Shaping a minibinder for a helix-turn-helix protein

A surface that mixes positive charges with aromatic rings poses an awkward chemical problem: charged groups need water or a polar partner, while the rings beside them offer greasy faces to cover. The target here, a helix-turn-helix domain-containing protein, presents such a surface to a 94-residue minibinder. All structures and binding effects described here are computed, and none has been measured.

Target sequence: MSTPRYGWWAYAKWMIRSYKGGGLMTKAERAAVADAIAETEQLVDGAERLRLIDLVLWKRTHTLQGAAMAVYVSERTAQEWHRQFIRLVGQKRGLL

Starting binder: DVPPYETDEDEEEDEEEDEREDNETPREELKWVLRYRLELLRRRGSSGGSSKGVEEAIRLLEKLLERLSSGEVTEEELREEMAEAQELEEYLDD

In silico complex, binder last:
Amino acid sequence: MSTPRYGWWAYAKWMIRSYKGGGLMTKAERAAVADAIAETEQLVDGAERLRLIDLVLWKRTHTLQGAAMAVYVSERTAQEWHRQFIRLVGQKRGLL
Amino acid sequence: DVPPYETDEDEEEDEEEDEREDNETPREELKWVLRYRLELLRRRGSSGGSSKGVEEAIRLLEKLLERLSSGEVTEEELREEMAEAQELEEYLDD
């Protein structure tokens, strides 16, 4: 059952953004993000995927379009990588 | 001139809702965090035998969500209470 509203997507993005900050994450939430990072690192394009996430969600210095340019992919590919990482965090947390 | 930021992404529709979520207040964002923490704790409590720590954490989070929804707490007060609930949850899992 897909729920594209605000729910688990918002929670997953909150976990990602919070991972490099201080704060309010539980151990289980930190583990979900860490597991998603570790799995993404094993992909062929893992370093580029994580650099995109860093620029958009952790450092927040780039729009998605700007980050796509920085890692040399199309905007569509960057959108897919951004969406896939958020889903992966949700999956690791048990929301999917 | 520079192309629009999001032209290729509009076909998916999910990204439009993501943009709205990015524009939500921090209060609305924290409501979703509390709702999903509750849902996951409730699944733990229902999948095994009784767990007093999980039930207590659930009651704390239910109270926080109710107060947040009624507007009775500030964001800062909420963050402090979430930290207390987090400590209870992690302590009682030991």

At the start, the binder's acidic first helix lies against the target's Trp9 and pairs with its Lys13, Arg17 and Arg83. The second helix sets Trp32, Val33 and Tyr36 against the target stretch from Gly7 to Trp14, and the fourth helix meets target Leu24 through Lys27. Each design mutates the running best binder and is compared with it.

Changing glutamate 15 to isoleucine, in the first helix, leaves predicted binding about the same. The salt bridge to target Arg83 disappears, and the isoleucine only grazes target Leu64 and His82. The binder shifts and its Asp18 pairs with target Lys13, perhaps compensating. The starting binder remains the running best.

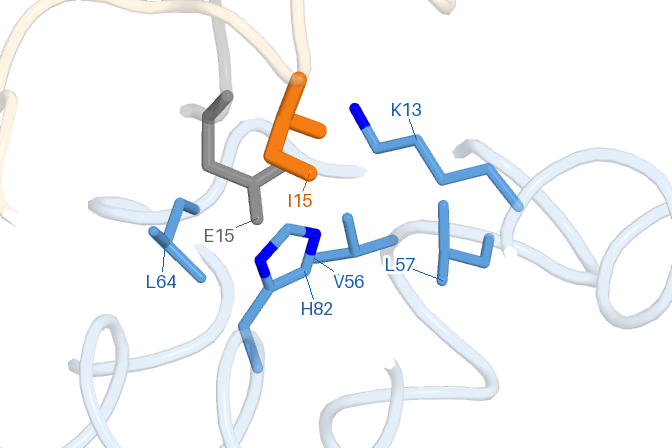
Glutamate 15 to isoleucine near target Leu64 and His82, with the old binder overlaid on the new pose, the old side chain gray, the new one orange and target residues blue. Throughout, dashed lines are the polar contacts of just the one model drawn; the description keeps to bonds found in a majority of the models.

Glutamate 15 to lysine, with glutamate 24 to tyrosine, also makes little difference to the calculation. Lys15 still rests on target Gln79 without the Arg83 bridge, and Tyr24 reaches from a binder loop to target Ala10. Neither mutation is kept.

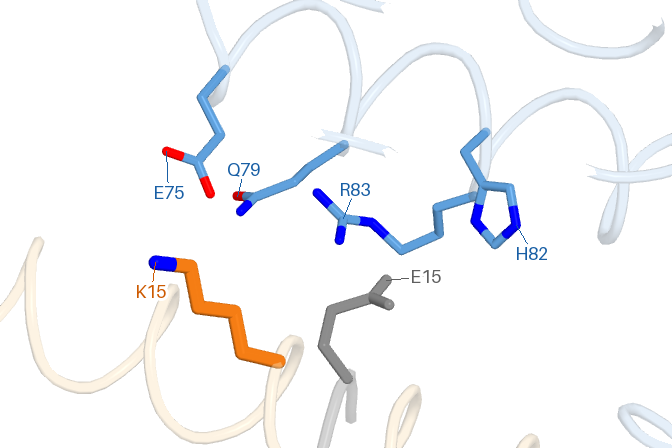
Glutamate 15 to lysine, beside target Gln79 and Arg83.

With proline 4 to tyrosine and glutamate 17 to methionine, expected affinity holds steady. The tyrosine, in a loop, meets target Arg87, and the first-helix methionine settles against target Arg5, Tyr6 and Trp9, where glutamate made little contact. Added contact brings no clear benefit, and the pair is dropped.

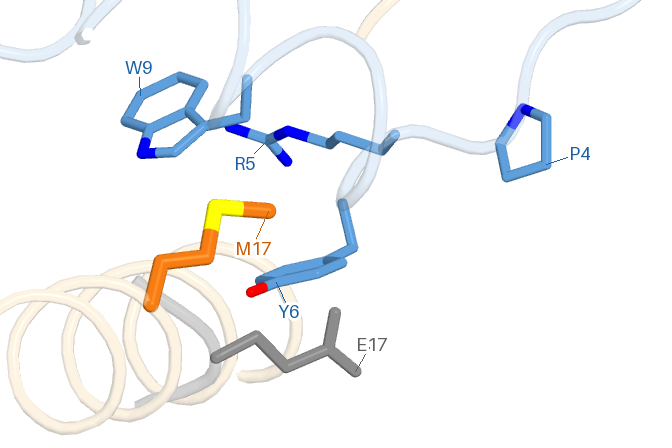
Glutamate 17 to methionine, with target Arg5, Tyr6 and Trp9.

Aspartate 22 to glutamine, together with glutamate 90 to asparagine, is predicted to boost binding. Position 22 gives up salt bridges to target Lys13 and Arg17, while Asn90, in the fourth helix, keeps the hydrogen bond to target Lys27's backbone. The binder repositions, bringing its Glu17, Asp18 and Gln86 onto target Trp9, Lys13 and Leu24, respectively. That new seating may explain the gain, though neither mutation can be credited alone. This becomes the running best.

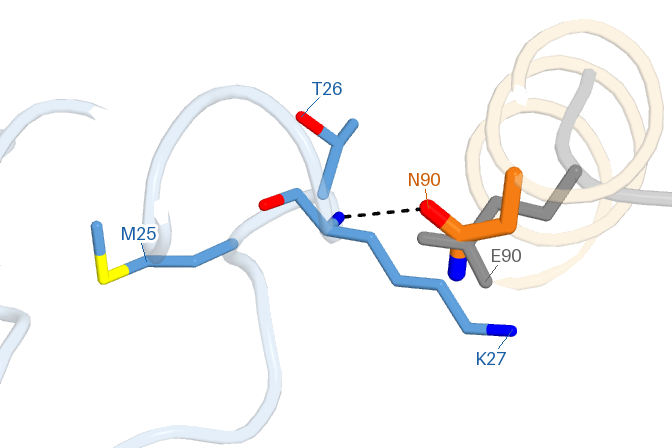
Glutamate 90 to asparagine, alongside target Met25, Thr26 and Lys27.

Trimming glutamate 17 to alanine makes the modelled interaction stronger. Alanine loses a hydrogen bond to target Tyr6's backbone but still nestles against target Arg5, Tyr6 and Trp9. Elsewhere, binder Glu6, Asp10 and Glu11 gain contacts with target Arg87, Arg5 and Arg83. A small side chain plausibly lets the first helix settle closer than glutamate or the earlier methionine would. Ala17 is carried forward.

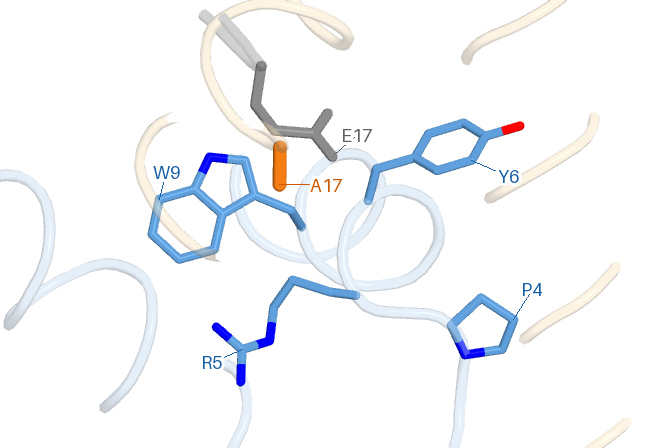
Glutamate 17 to alanine, facing target Arg5, Tyr6 and Trp9.

Glutamate 89 to leucine plus aspartate 93 to valine is expected to reduce affinity sharply. In the fourth helix, Leu89 touches target Thr26 as glutamate did, and Val93 loses a glancing contact with target Lys27 and Ala28. The distant contacts just gained by binder Glu6, Asp10 and Glu11 also vanish. The local changes hardly explain so large a drop, and the design is discarded.

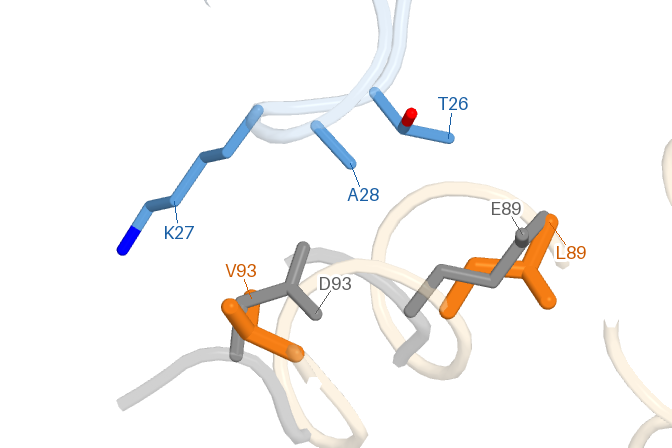
Glutamate 89 to leucine and aspartate 93 to valine, near target Thr26, Lys27 and Ala28.

Swapping glutamate 29 to glutamine, in the binder's second helix, is roughly neutral in the calculation. Its salt bridge with target Arg17 becomes a hydrogen bond, and its contact with target Trp14 lapses. The charge therefore seems dispensable, but the running best stays as it is.

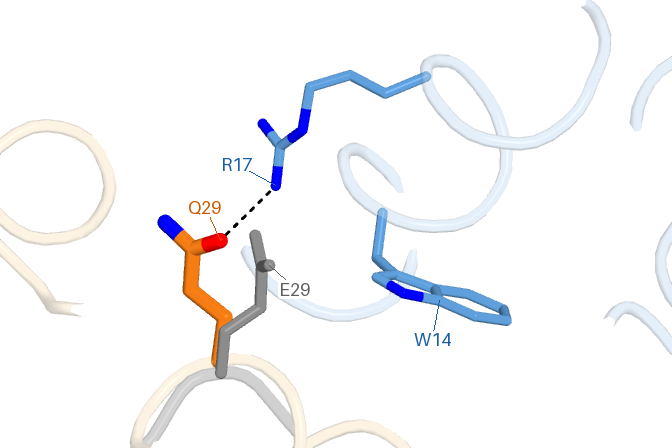
Glutamate 29 to glutamine, with target Trp14 and Arg17.

A design combining glutamate 15 to leucine, tyrosine 36 to tryptophan and arginine 37 to methionine is strongly disfavored by the calculation and is not kept. No reliable complex emerges, so the new contacts are unknown. Binder Tyr36 had been lodged among target Gly7, Trp8, Tyr11 and Leu95, while Arg37 bonded to the target's Leu24 backbone and Glu29 carboxylate. Methionine cannot replace those polar links, which is one possible cause.

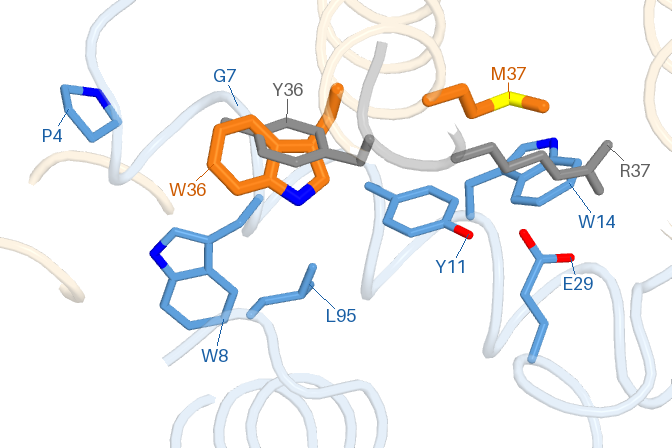
Tyrosine 36 to tryptophan and arginine 37 to methionine, among target Trp8, Tyr11, Trp14 and Glu29.

When glutamine 22 to arginine, tyrosine 36 to tryptophan and asparagine 90 to methionine are made together, predicted binding is weaker. Arg22 only brushes target Lys13, as glutamine did. Trp36 keeps much of tyrosine's packing but loses its hydrogen bonds to the backbone of target Pro4 and Trp8, and Met90 lets go of target Lys27. Either loss could matter, and all three mutations are left behind.

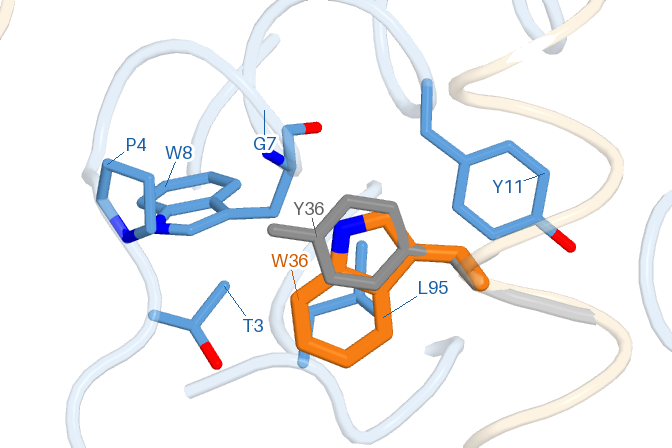
Tyrosine 36 to tryptophan, with target Pro4, Trp8, Tyr11 and Leu95.

Glutamate 6 to arginine, paired with valine 33 to alanine, is predicted to diminish binding. Position 6, in a loop, had formed salt bridges with target Arg83 and Arg87 and now puts a positive charge beside them. Binder Asp10 and Asp14 also lose links to target Arg5. Repulsion is a likely contributor, although Ala33, still touching target Tyr11 and Trp14, offers those rings less surface. The running best is unchanged.

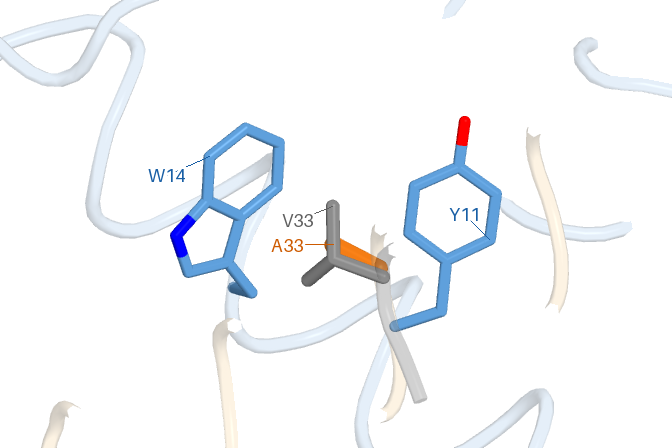
Valine 33 to alanine, beside target Tyr11 and Trp14.

With aspartate 18 to glutamate, valine 33 to threonine and asparagine 90 to serine, the modelled interaction gets much weaker, and the design is dropped. The binder cannot be placed with confidence, so any explanation is tentative. Threonine would bring a hydroxyl against target Tyr11 and Trp14, and serine may be too short to reach the backbone of target Lys27.

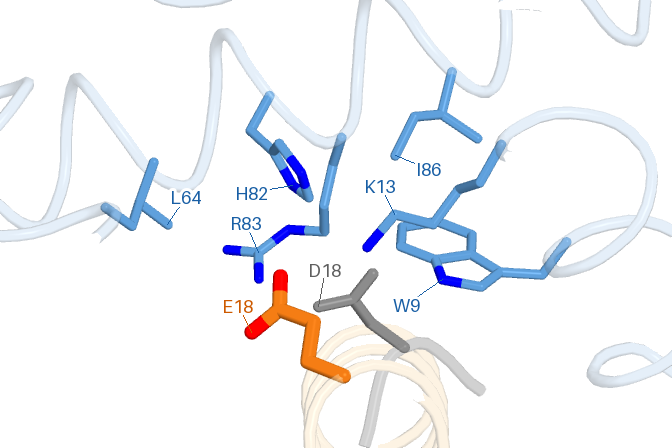
Aspartate 18 to glutamate, near target Trp9, Lys13 and Arg83.

Aspartate 18 to glutamate, this time with glutamate 29 to isoleucine and glutamate 66 to arginine, is expected to enhance affinity. Glu18 keeps the hydrogen bond to target Trp9 and the salt bridge to Lys13, and now also lies along that lysine. Ile29 gives up the bridge to target Arg17 and offers target Trp14 a hydrocarbon neighbor. Arg66, in the third helix, makes no lasting target contact. Closer packing may underlie the gain, though the mutations are not separated. All three enter the running best, which suggests that Glu18 alone did not sink the previous design.

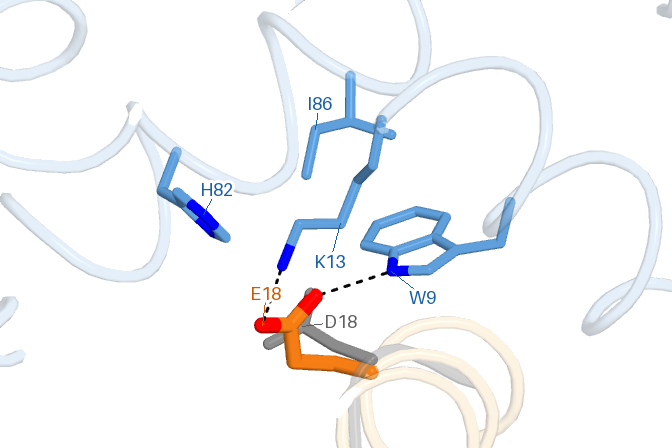
Aspartate 18 to glutamate, with target Trp9, Lys13, His82 and Ile86.

Changing aspartate 10 to glutamine weakens predicted binding. This first-helix aspartate bridged target Arg5 and Arg87, whereas neutral glutamine scarcely reaches either. Binder Glu18 also loses its hydrogen bond to target Trp9. As a lone mutation, it points to a need for negative charge between those arginines, and Asp10 stays.

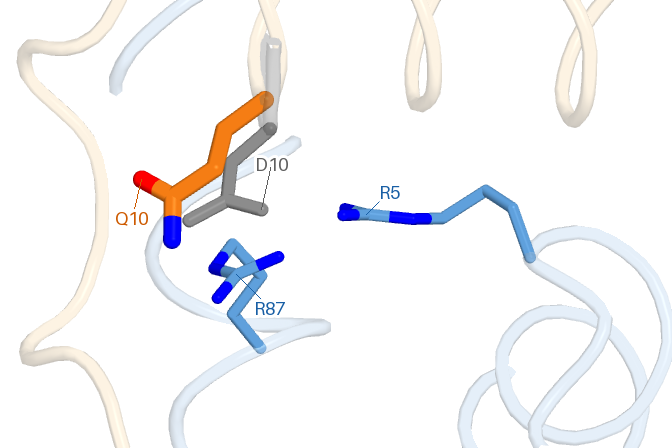
Aspartate 10 to glutamine, beside target Arg5 and Arg87.

Combining tyrosine 36 to glutamate, arginine 37 to glutamine and glutamine 86 to tyrosine is expected to reduce affinity greatly. The model yields no trustworthy arrangement, so the cause is uncertain. Glu36 would put a charge among target Trp8, Tyr11 and Leu95, Gln37 cannot form the salt bridge to target Glu29, and Tyr86 might crowd the target loop from Leu24 to Thr26. The design is set aside.

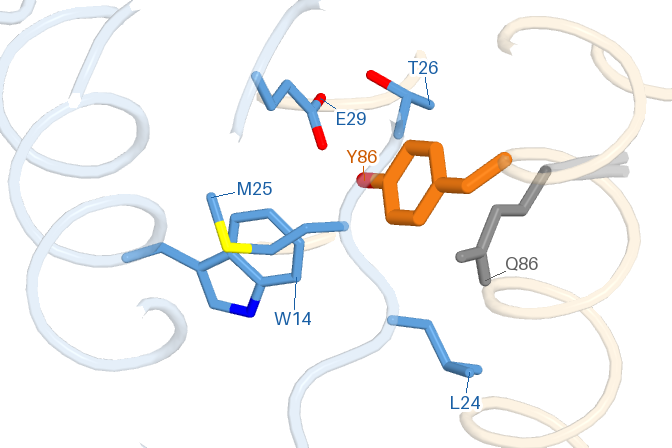
Glutamine 86 to tyrosine near target Leu24, Met25 and Thr26, with the variant overlaid on the earlier design's pose.

Threonine 7 to tyrosine with glutamate 39 to tryptophan is disfavored by the calculation. Neither position had a lasting target contact, and now Tyr7, in a loop, meets target Arg5, while Trp39, in the second helix, meets target Leu95. However, the binder moves, and its Glu11 and Asp14 lose salt bridges to target Arg83 and Arg87, respectively. The new packing apparently fails to repay that cost, and neither mutation is retained.

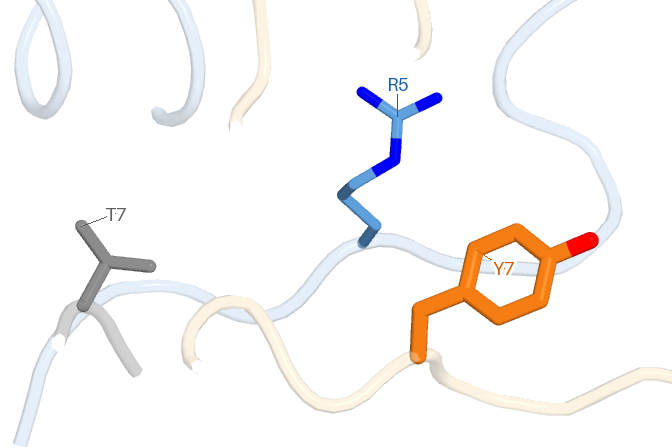
Threonine 7 to tyrosine beside target Arg5, with the old binder overlaid on the new pose.

Shortening glutamine 86 to alanine leaves the modelled interaction about as strong as before. Alanine still touches target Thr26 but gives up Leu24 and Met25, including a hydrogen bond to the Met25 backbone. Binder Tyr36 regains its hydrogen bond to target Trp8's backbone, which may offset the loss. The running best keeps Gln86.

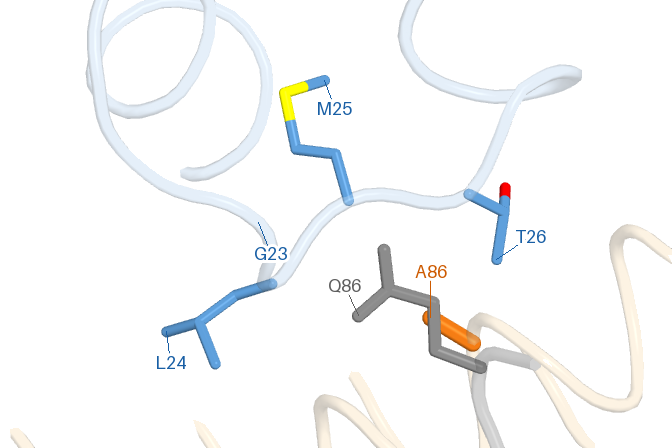
Glutamine 86 to alanine, alongside target Leu24, Met25 and Thr26.

The best design overall carries six mutations: glutamate 17 to alanine, aspartate 18 to glutamate, aspartate 22 to glutamine, glutamate 29 to isoleucine, glutamate 66 to arginine and glutamate 90 to asparagine. Its predicted binding is far stronger than the starting binder's, and its interface is modelled with confidence.

Final binder: DVPPYETDEDEEEDEEAEEREQNETPREILKWVLRYRLELLRRRGSSGGSSKGVEEAIRLLEKLLRRLSSGEVTEEELREEMAEAQELENYLDD

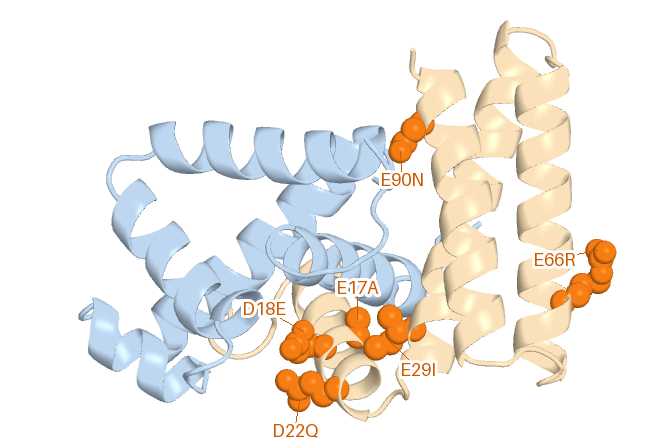
The whole final complex, with the target pale blue, the binder pale orange and the side chains that differ from the start as orange spheres.

The predictions favor a binder that matches this target patch by patch. On the first helix, that means acids at positions 10, 11, 13 and 14 facing target Arg5, Arg83 and Arg87, with the clearest evidence for Asp10. They also favor a small side chain at 17, against target Tyr6 and Trp9, and an acid at 18 that reaches target Trp9 and Lys13. Some salt bridges appear expendable, namely those from binder positions 15, 22 and 29.

On the second helix, the favored design covers the target's rings with Ile29, Trp32, Val33 and Tyr36, and keeps Arg37 paired with target Glu29. On the fourth, it holds the backbone of target Lys27 with a polar Asn90, while position 86 tolerates alanine. The calculation argues against removing the charge at 10. Less certainly, since these mutations come in combinations, it argues against a positive charge at 6, a smaller or more polar residue at 33, replacing Tyr36 or Arg37, hydrophobic residues at 89 and 93, and bulky additions that cost the first helix its salt bridges.